The target is archaeal translation initiation factor 1A, or possibly one domain of it.

Target sequence: MVMPGDGQLFGKVIKLVGGDNIIVKCTDGKVRTCRIRGKIKRRMWIRDNDLVLIAPWDFQSDKADIIWRYIAAHAEKIKQDGHLTGLEV

Starting binder sequence: NKLIILELEEILSDLESEGDEENGNVDLNLEFMIVMFEEAAKIDKEAFRDFLRFIKPYPEKDGLIVVPKREFKRLLRKVIRKLKRKLAQQ

All structures and binding outcomes here are computed predictions, with no experimental measurement behind them.

## Trial 1

One would expect V26W/L28E/L64Y to bind far more weakly than the starting design. In the binder's first strand, Val26 lies against target Arg43, whereas Trp26 rests on target Trp45, which position 28 only grazes in either form. In the second strand, Tyr64 keeps little of leucine's contact with target Ile40. Binder Phe32 and Met33 also lose target Met44 and Trp45, respectively, so the larger rings may disturb neighbouring packing.

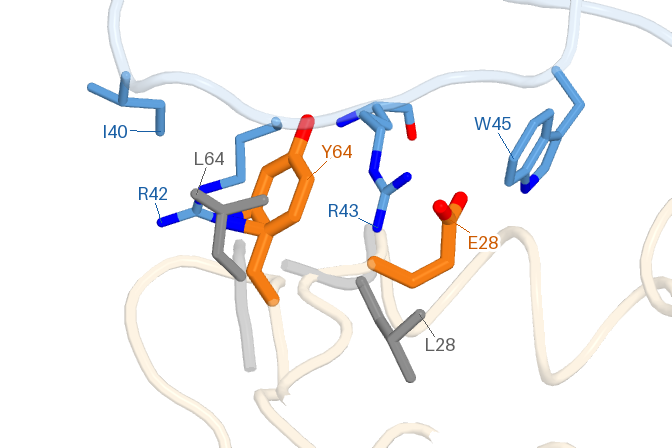
L64Y and L28E near target Ile40, Arg43 and Trp45, with old side chains gray, new ones orange and target residues blue. Only one of the repeated predictions is pictured each time, with dashes for its possible hydrogen bonds; the text goes by what most predictions agree on, which may be fewer bonds.

## Trial 2

The I11M/V66T variant, built from the starting design, is predicted to be the weaker binder. Met11, in the binder's first helix, packs against target Trp45 as isoleucine does, and position 66, in the second strand, has no steady target contact either way. The contacts do not explain the decline.

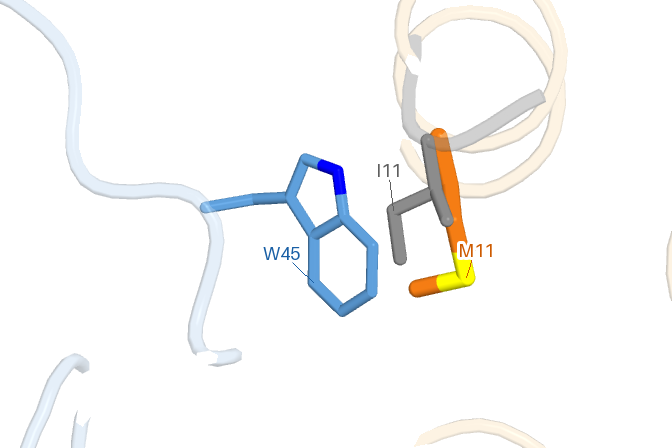
I11M beside target Trp45.

## Trial 3

Predicted binding after L28M/E31A is reduced. Binder position 28 trades a glancing contact with target Trp45 for one with Arg43, and binder Asn29 gains contact with target Met44. Ala31, in the second helix, still meets target Trp68, though it may cover less of the ring than glutamate does.

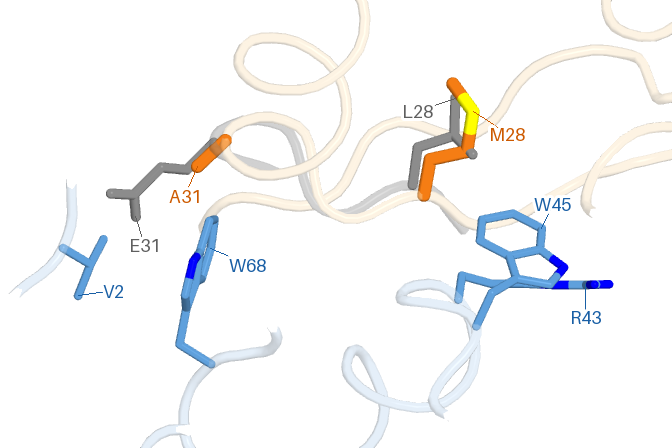
E31A and L28M with target Arg43, Trp45 and Trp68.

## Trial 4

Adding F32E/E39Q should make binding much weaker. The variant has no reliable pose. In the starting design, Phe32 sits among target Met44, Trp68, Arg69 and Ile71, while Glu39, further along the second helix, lies against target Ile71 and Ala73. Putting a carboxylate in the ring's largely nonpolar site is plausibly costly, though E39Q may contribute.

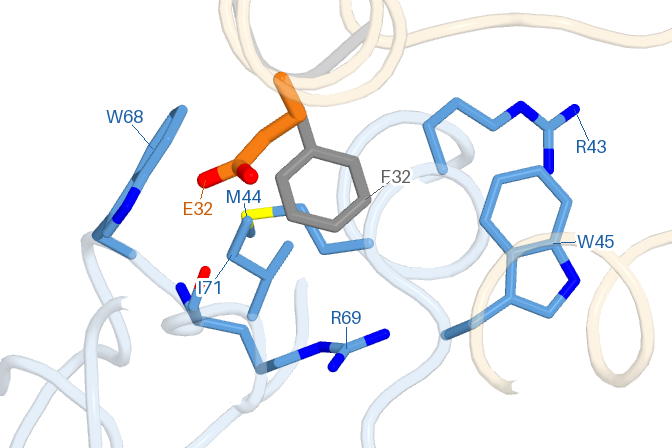
F32E laid onto the earlier design's pose, among target Met44, Trp68, Arg69 and Ile71.

## Trial 5

One would expect E31A/M36F/F72R to bind far more weakly than the starting design. Its placement on the target is uncertain. The original Glu31 and Met36 contact target Trp68 and Ile71, respectively, and a rigid ring at 36 may fit less readily than methionine. Binder Phe72, in the fourth helix, has no steady target contact, so arginine there might act through the fold.

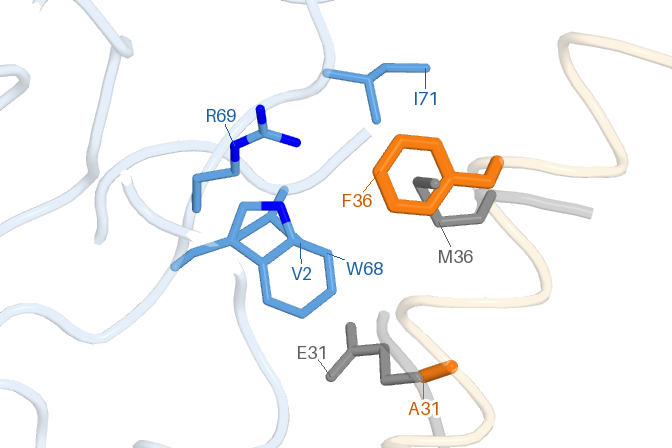
M36F and E31A near target Trp68, Arg69 and Ile71.

## Trial 6

Built from the starting design, E7D/E10R/V66T is predicted to be the stronger binder. In the first helix, Asp7 preserves glutamate's salt bridge to target Arg69, packing on Ile71 and hydrogen bond to the Ala72 backbone. Thr66 stays off the interface.

The main change is at binder position 10, where glutamate has no steady partner. Arg10 forms a salt bridge with target Asp50, hydrogen-bonds to the Trp45 backbone and lies along Arg47. These contacts probably outweigh repulsion from nearby target Arg47 and Arg69, although the substitution is not tested alone. All three substitutions carry forward into the working design.

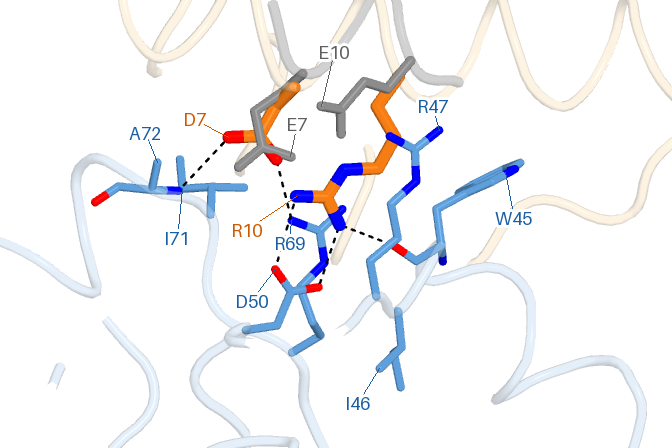
E7D and E10R with target Trp45, Arg47, Asp50, Arg69 and Ala72.

## Trial 7

Predicted binding after L3W/D7R/R10K is sharply reduced from the working design. No dependable pose emerges. Arg7 puts positive charge where aspartate pairs with target Arg69, a likely source of repulsion. The same helix also exchanges Leu3, which packs on target Ala72, for a bulkier ring, and loses the arginine that reaches target Asp50.

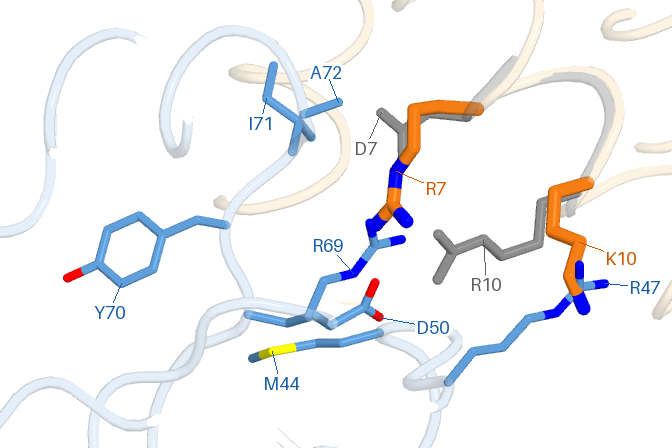
R10K and D7R laid onto the earlier design's pose, near target Arg47, Asp50 and Arg69.

## Trial 8

Adding D7Y/F32V to the working design should weaken binding greatly. The complex cannot be modelled with confidence. Tyr7 removes the charge facing target Arg69, and Val32 is probably too short to span target Met44, Trp68 and Ile71 as phenylalanine does.

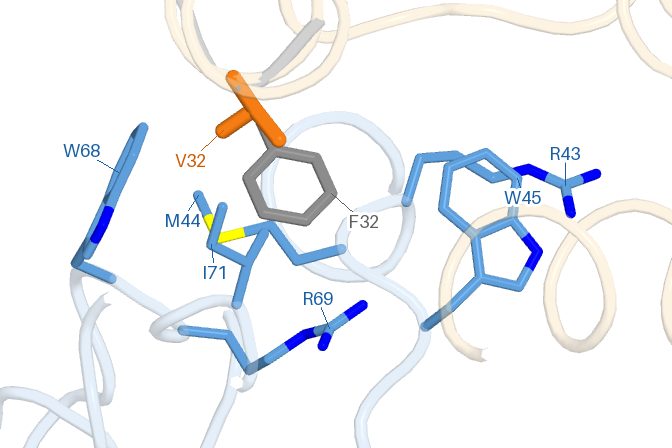
F32V laid onto the earlier design's pose, among target Met44, Trp68, Arg69 and Ile71.

## Trial 9

One would expect R10K/F32M/L64V to bind far more weakly than the working design. Lys10 packs on target Arg47 and makes a backbone hydrogen bond with it, but loses Asp50 and the Trp45 backbone, suggesting that positive charge alone cannot replace arginine's reach and shape. Met32 keeps target Trp68 and Arg69 but gives up Met44 and Ile71. Val64 loses leucine's light contact with target Ile40.

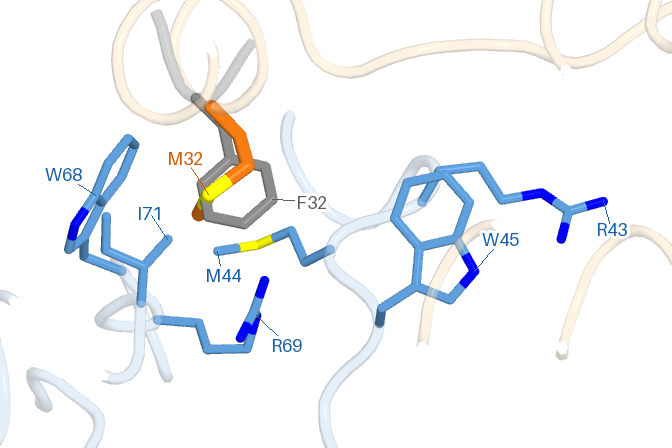
F32M with target Met44, Trp68, Arg69 and Ile71.

## Trial 10

The R10D/V35E variant is predicted to be a much weaker binder than the working design. Asp10 gains a salt bridge to target Arg47 at the expense of the links to Asp50 and Trp45. In the second helix, Glu35 hydrogen-bonds to target His74, abandoning valine's packing on Trp68 and Ile71. The new polar contacts apparently fail to repay these losses.

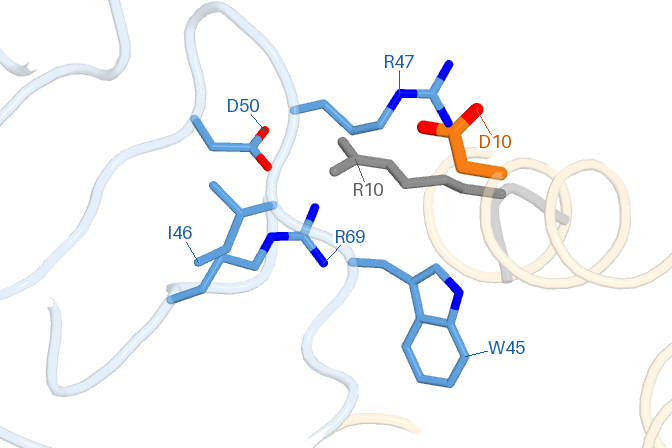
R10D near target Trp45, Arg47 and Asp50.

## Trial 11

Predicted binding after L15F/E18V/F32W falls far below that of the working design. Trp32 retains phenylalanine's partners and adds a hydrogen bond to the target Arg69 backbone. However, Phe15 in the first helix moves from target Trp45 to Met44, and Val18 in the following loop trades a salt bridge with target Arg43 for packing on Trp45. Binder Ile11 loses Trp45, and Asp7 shifts from target Arg69 toward Ala72 and Ala73. The added bulk may displace the first helix.

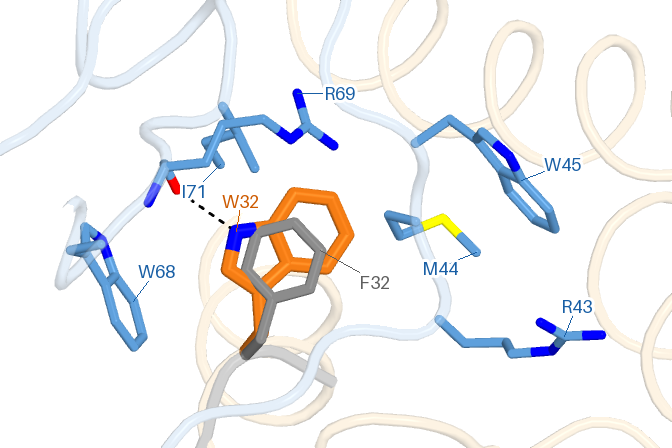
F32W among target Met44, Trp68, Arg69 and Ile71.

## Trial 12

Adding D7S/F32I to the working design should make binding much weaker. The model finds no convincing pose. Ser7 cannot form a salt bridge with target Arg69, and branched Ile32 lacks the flat ring that fits beside target Trp68. Either change could be responsible.

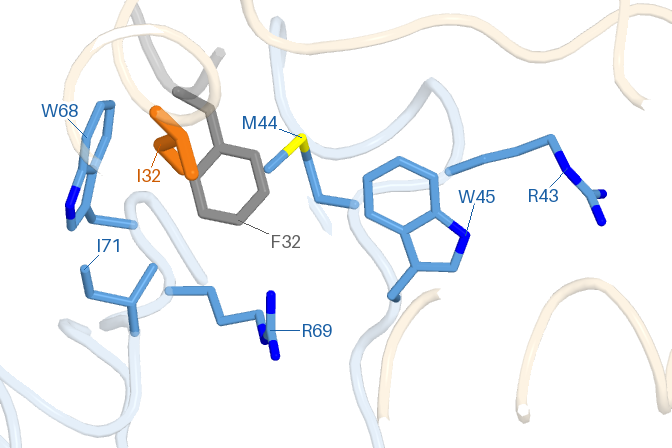
F32I with target Met44, Trp68, Arg69 and Ile71.

## Trial 13

One would expect I4Y/L15G/E39S to bind more weakly than the working design. Near the binder's N-terminus, Tyr4 packs on target Ala73, where isoleucine only brushes Ile71. But Gly15 loses target Trp45, Ser39 scarcely reaches Ile71 and Ala73, and binder Met36 also loses Ile71. The thinner packing probably outweighs the gains, and glycine may loosen the first helix.

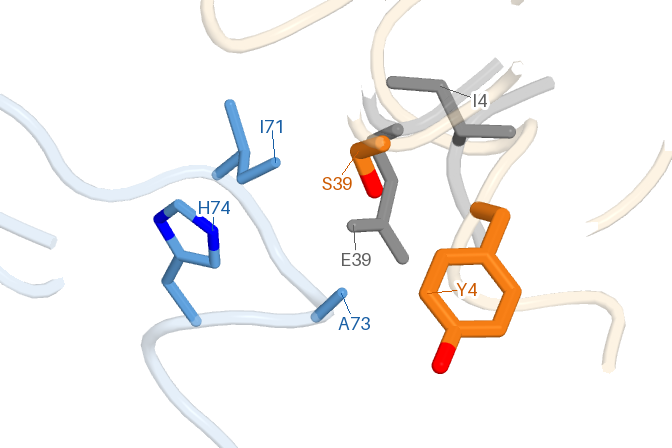
E39S and I4Y beside target Ile71, Ala73 and His74.

## Trial 14

Built from the working design, I11M/S13E is predicted to be the stronger binder. Met11 maintains the packing on target Trp45, while Glu13, also in the first helix, adds a salt bridge to target Arg47 that serine cannot make. Binder Leu3 gains target Glu76, and Asp7 exchanges its Arg69 salt bridge for packing on Ala72 and a hydrogen bond to the Ala73 backbone.

Because I11M is also part of the setback in trial 2, Glu13 is the likelier source of the gain, though the backgrounds differ. Both substitutions join the working design.

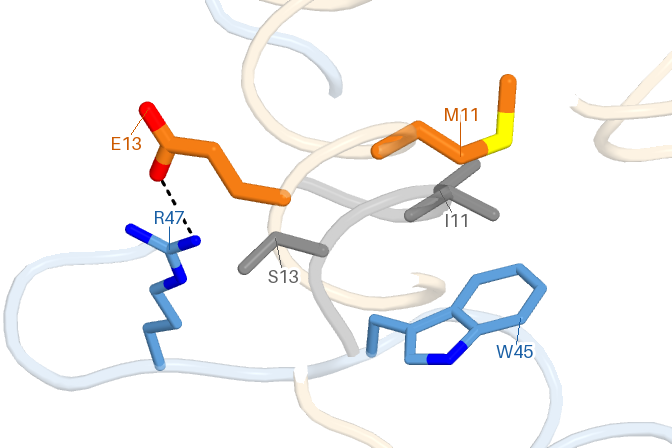
I11M and S13E beside target Trp45 and Arg47.

## Trial 15

Predicted binding after E38G/L64V/L83A is reduced relative to the updated working design. Leu64 covers target Lys39 and Ile40, but the shorter valine keeps only Lys39. Binder positions 38 and 83 have no steady target contact, so any cost there may come from less stable second and fourth helices. Gains nearby, including a backbone hydrogen bond between binder Asp62 and target Lys39, seem not to compensate.

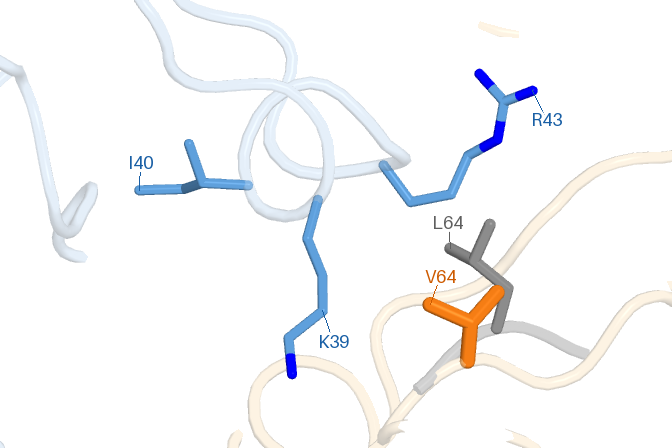
L64V near target Lys39, Ile40 and Arg43.

## Trial 16

Adding E18D/N29S/E39R to the working design should weaken binding greatly. The resulting pose is too uncertain to interpret. Each replaced residue makes a hydrogen bond to the target: Glu18 to Trp45, Asn29 to the Ile40 backbone, and Glu39 to His74. Aspartate and serine may fall short of these partners, while Arg39 reverses the charge.

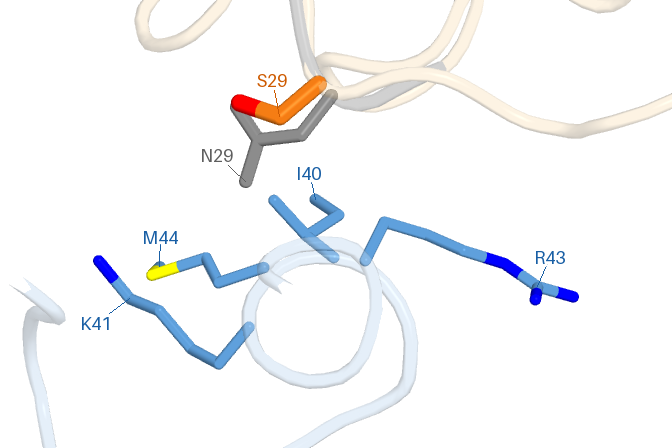
N29S laid onto the earlier design's pose, near target Ile40, Lys41 and Arg43.

## Trial 17

One would expect I4E/L28R/F32Y to bind more weakly than the working design. Tyr32 hydrogen-bonds to target Arg69 and keeps Trp68 and Ile71, but loses Met44. Arg28 settles onto target Trp45, which leucine only grazes, while binder Met11 loses that ring. Glu4 drops light contacts with target Ile71 and Ala73. Binder Asp7 regains its Arg69 salt bridge but loses its Ala73 hydrogen bond. The lost nonpolar packing may be the main cost.

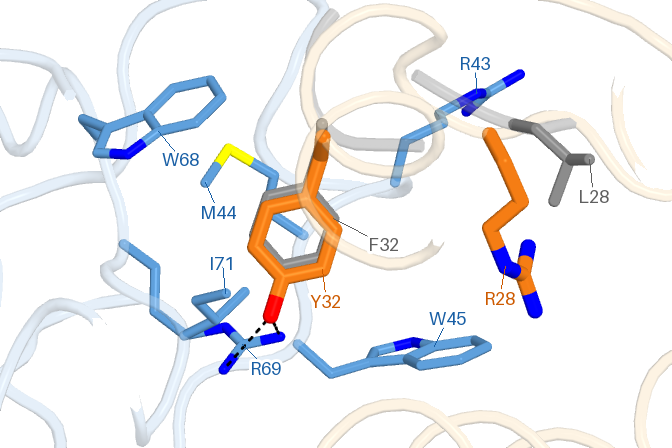
F32Y and L28R with target Met44, Trp45, Trp68 and Arg69.

## Trial 18

The R10I/L15N variant is predicted to be a much weaker binder than the working design. Ile10 still lies against target Arg47 but cannot bond to Asp50 or the Trp45 backbone as arginine does, and polar Asn15 keeps little of leucine's contact with Trp45. Binder Glu13 and Glu18 also lose their links to target Arg47 and Trp45, respectively, suggesting that these neighbouring contacts support one another.

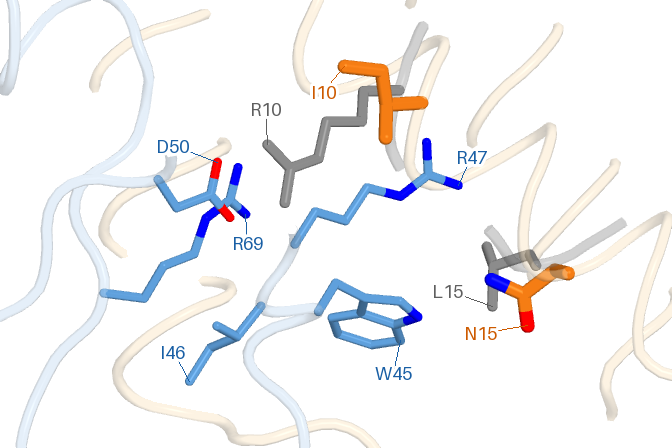
R10I and L15N near target Trp45, Arg47 and Asp50.

## What the target wants

The best design overall comes from trial 14 and carries E7D/E10R/I11M/S13E/V66T. It has a confidently modelled interface and is predicted to bind more tightly than the starting design.

Final binder sequence: NKLIILDLERMLEDLESEGDEENGNVDLNLEFMIVMFEEAAKIDKEAFRDFLRFIKPYPEKDGLITVPKREFKRLLRKVIRKLKRKLAQQ

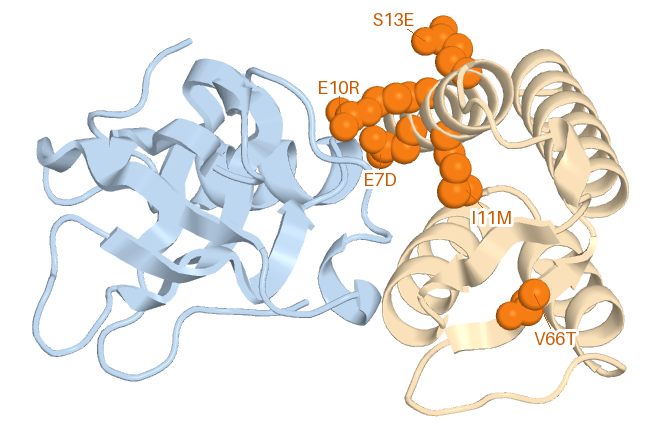
The final complex, with the target pale blue, the binder pale orange and side chains that differ from the start as orange spheres.

Substitutions are always tested in groups, so preferences at single positions are inferences. The predictions favor phenylalanine at binder position 32, among target Met44, Trp68, Arg69 and Ile71. Every variant replacing it fares worse, including those with other aromatic rings. Around it, binder Glu31 and Val35 cover target Trp68, while Met36 and Glu39 cover Ile71.

On the first helix, the predictions favor arginine at 10 to reach target Asp50 and the Trp45 backbone, with acids at 13 and 14 facing target Arg47. Position 7 suits an acid that hydrogen-bonds to the target backbone around Ala72, next to binder Leu3. Target Trp45 calls for medium-sized nonpolar side chains such as binder Met11 and Leu15, along with a hydrogen bond from Glu18. Binder Asn29 and Leu64 hold the edge at target Ile40.

The predictions argue against shortening these packing residues, crowding target Trp45 with larger rings, placing positive charge at binder position 7, or giving up nonpolar contact to gain an isolated polar bond.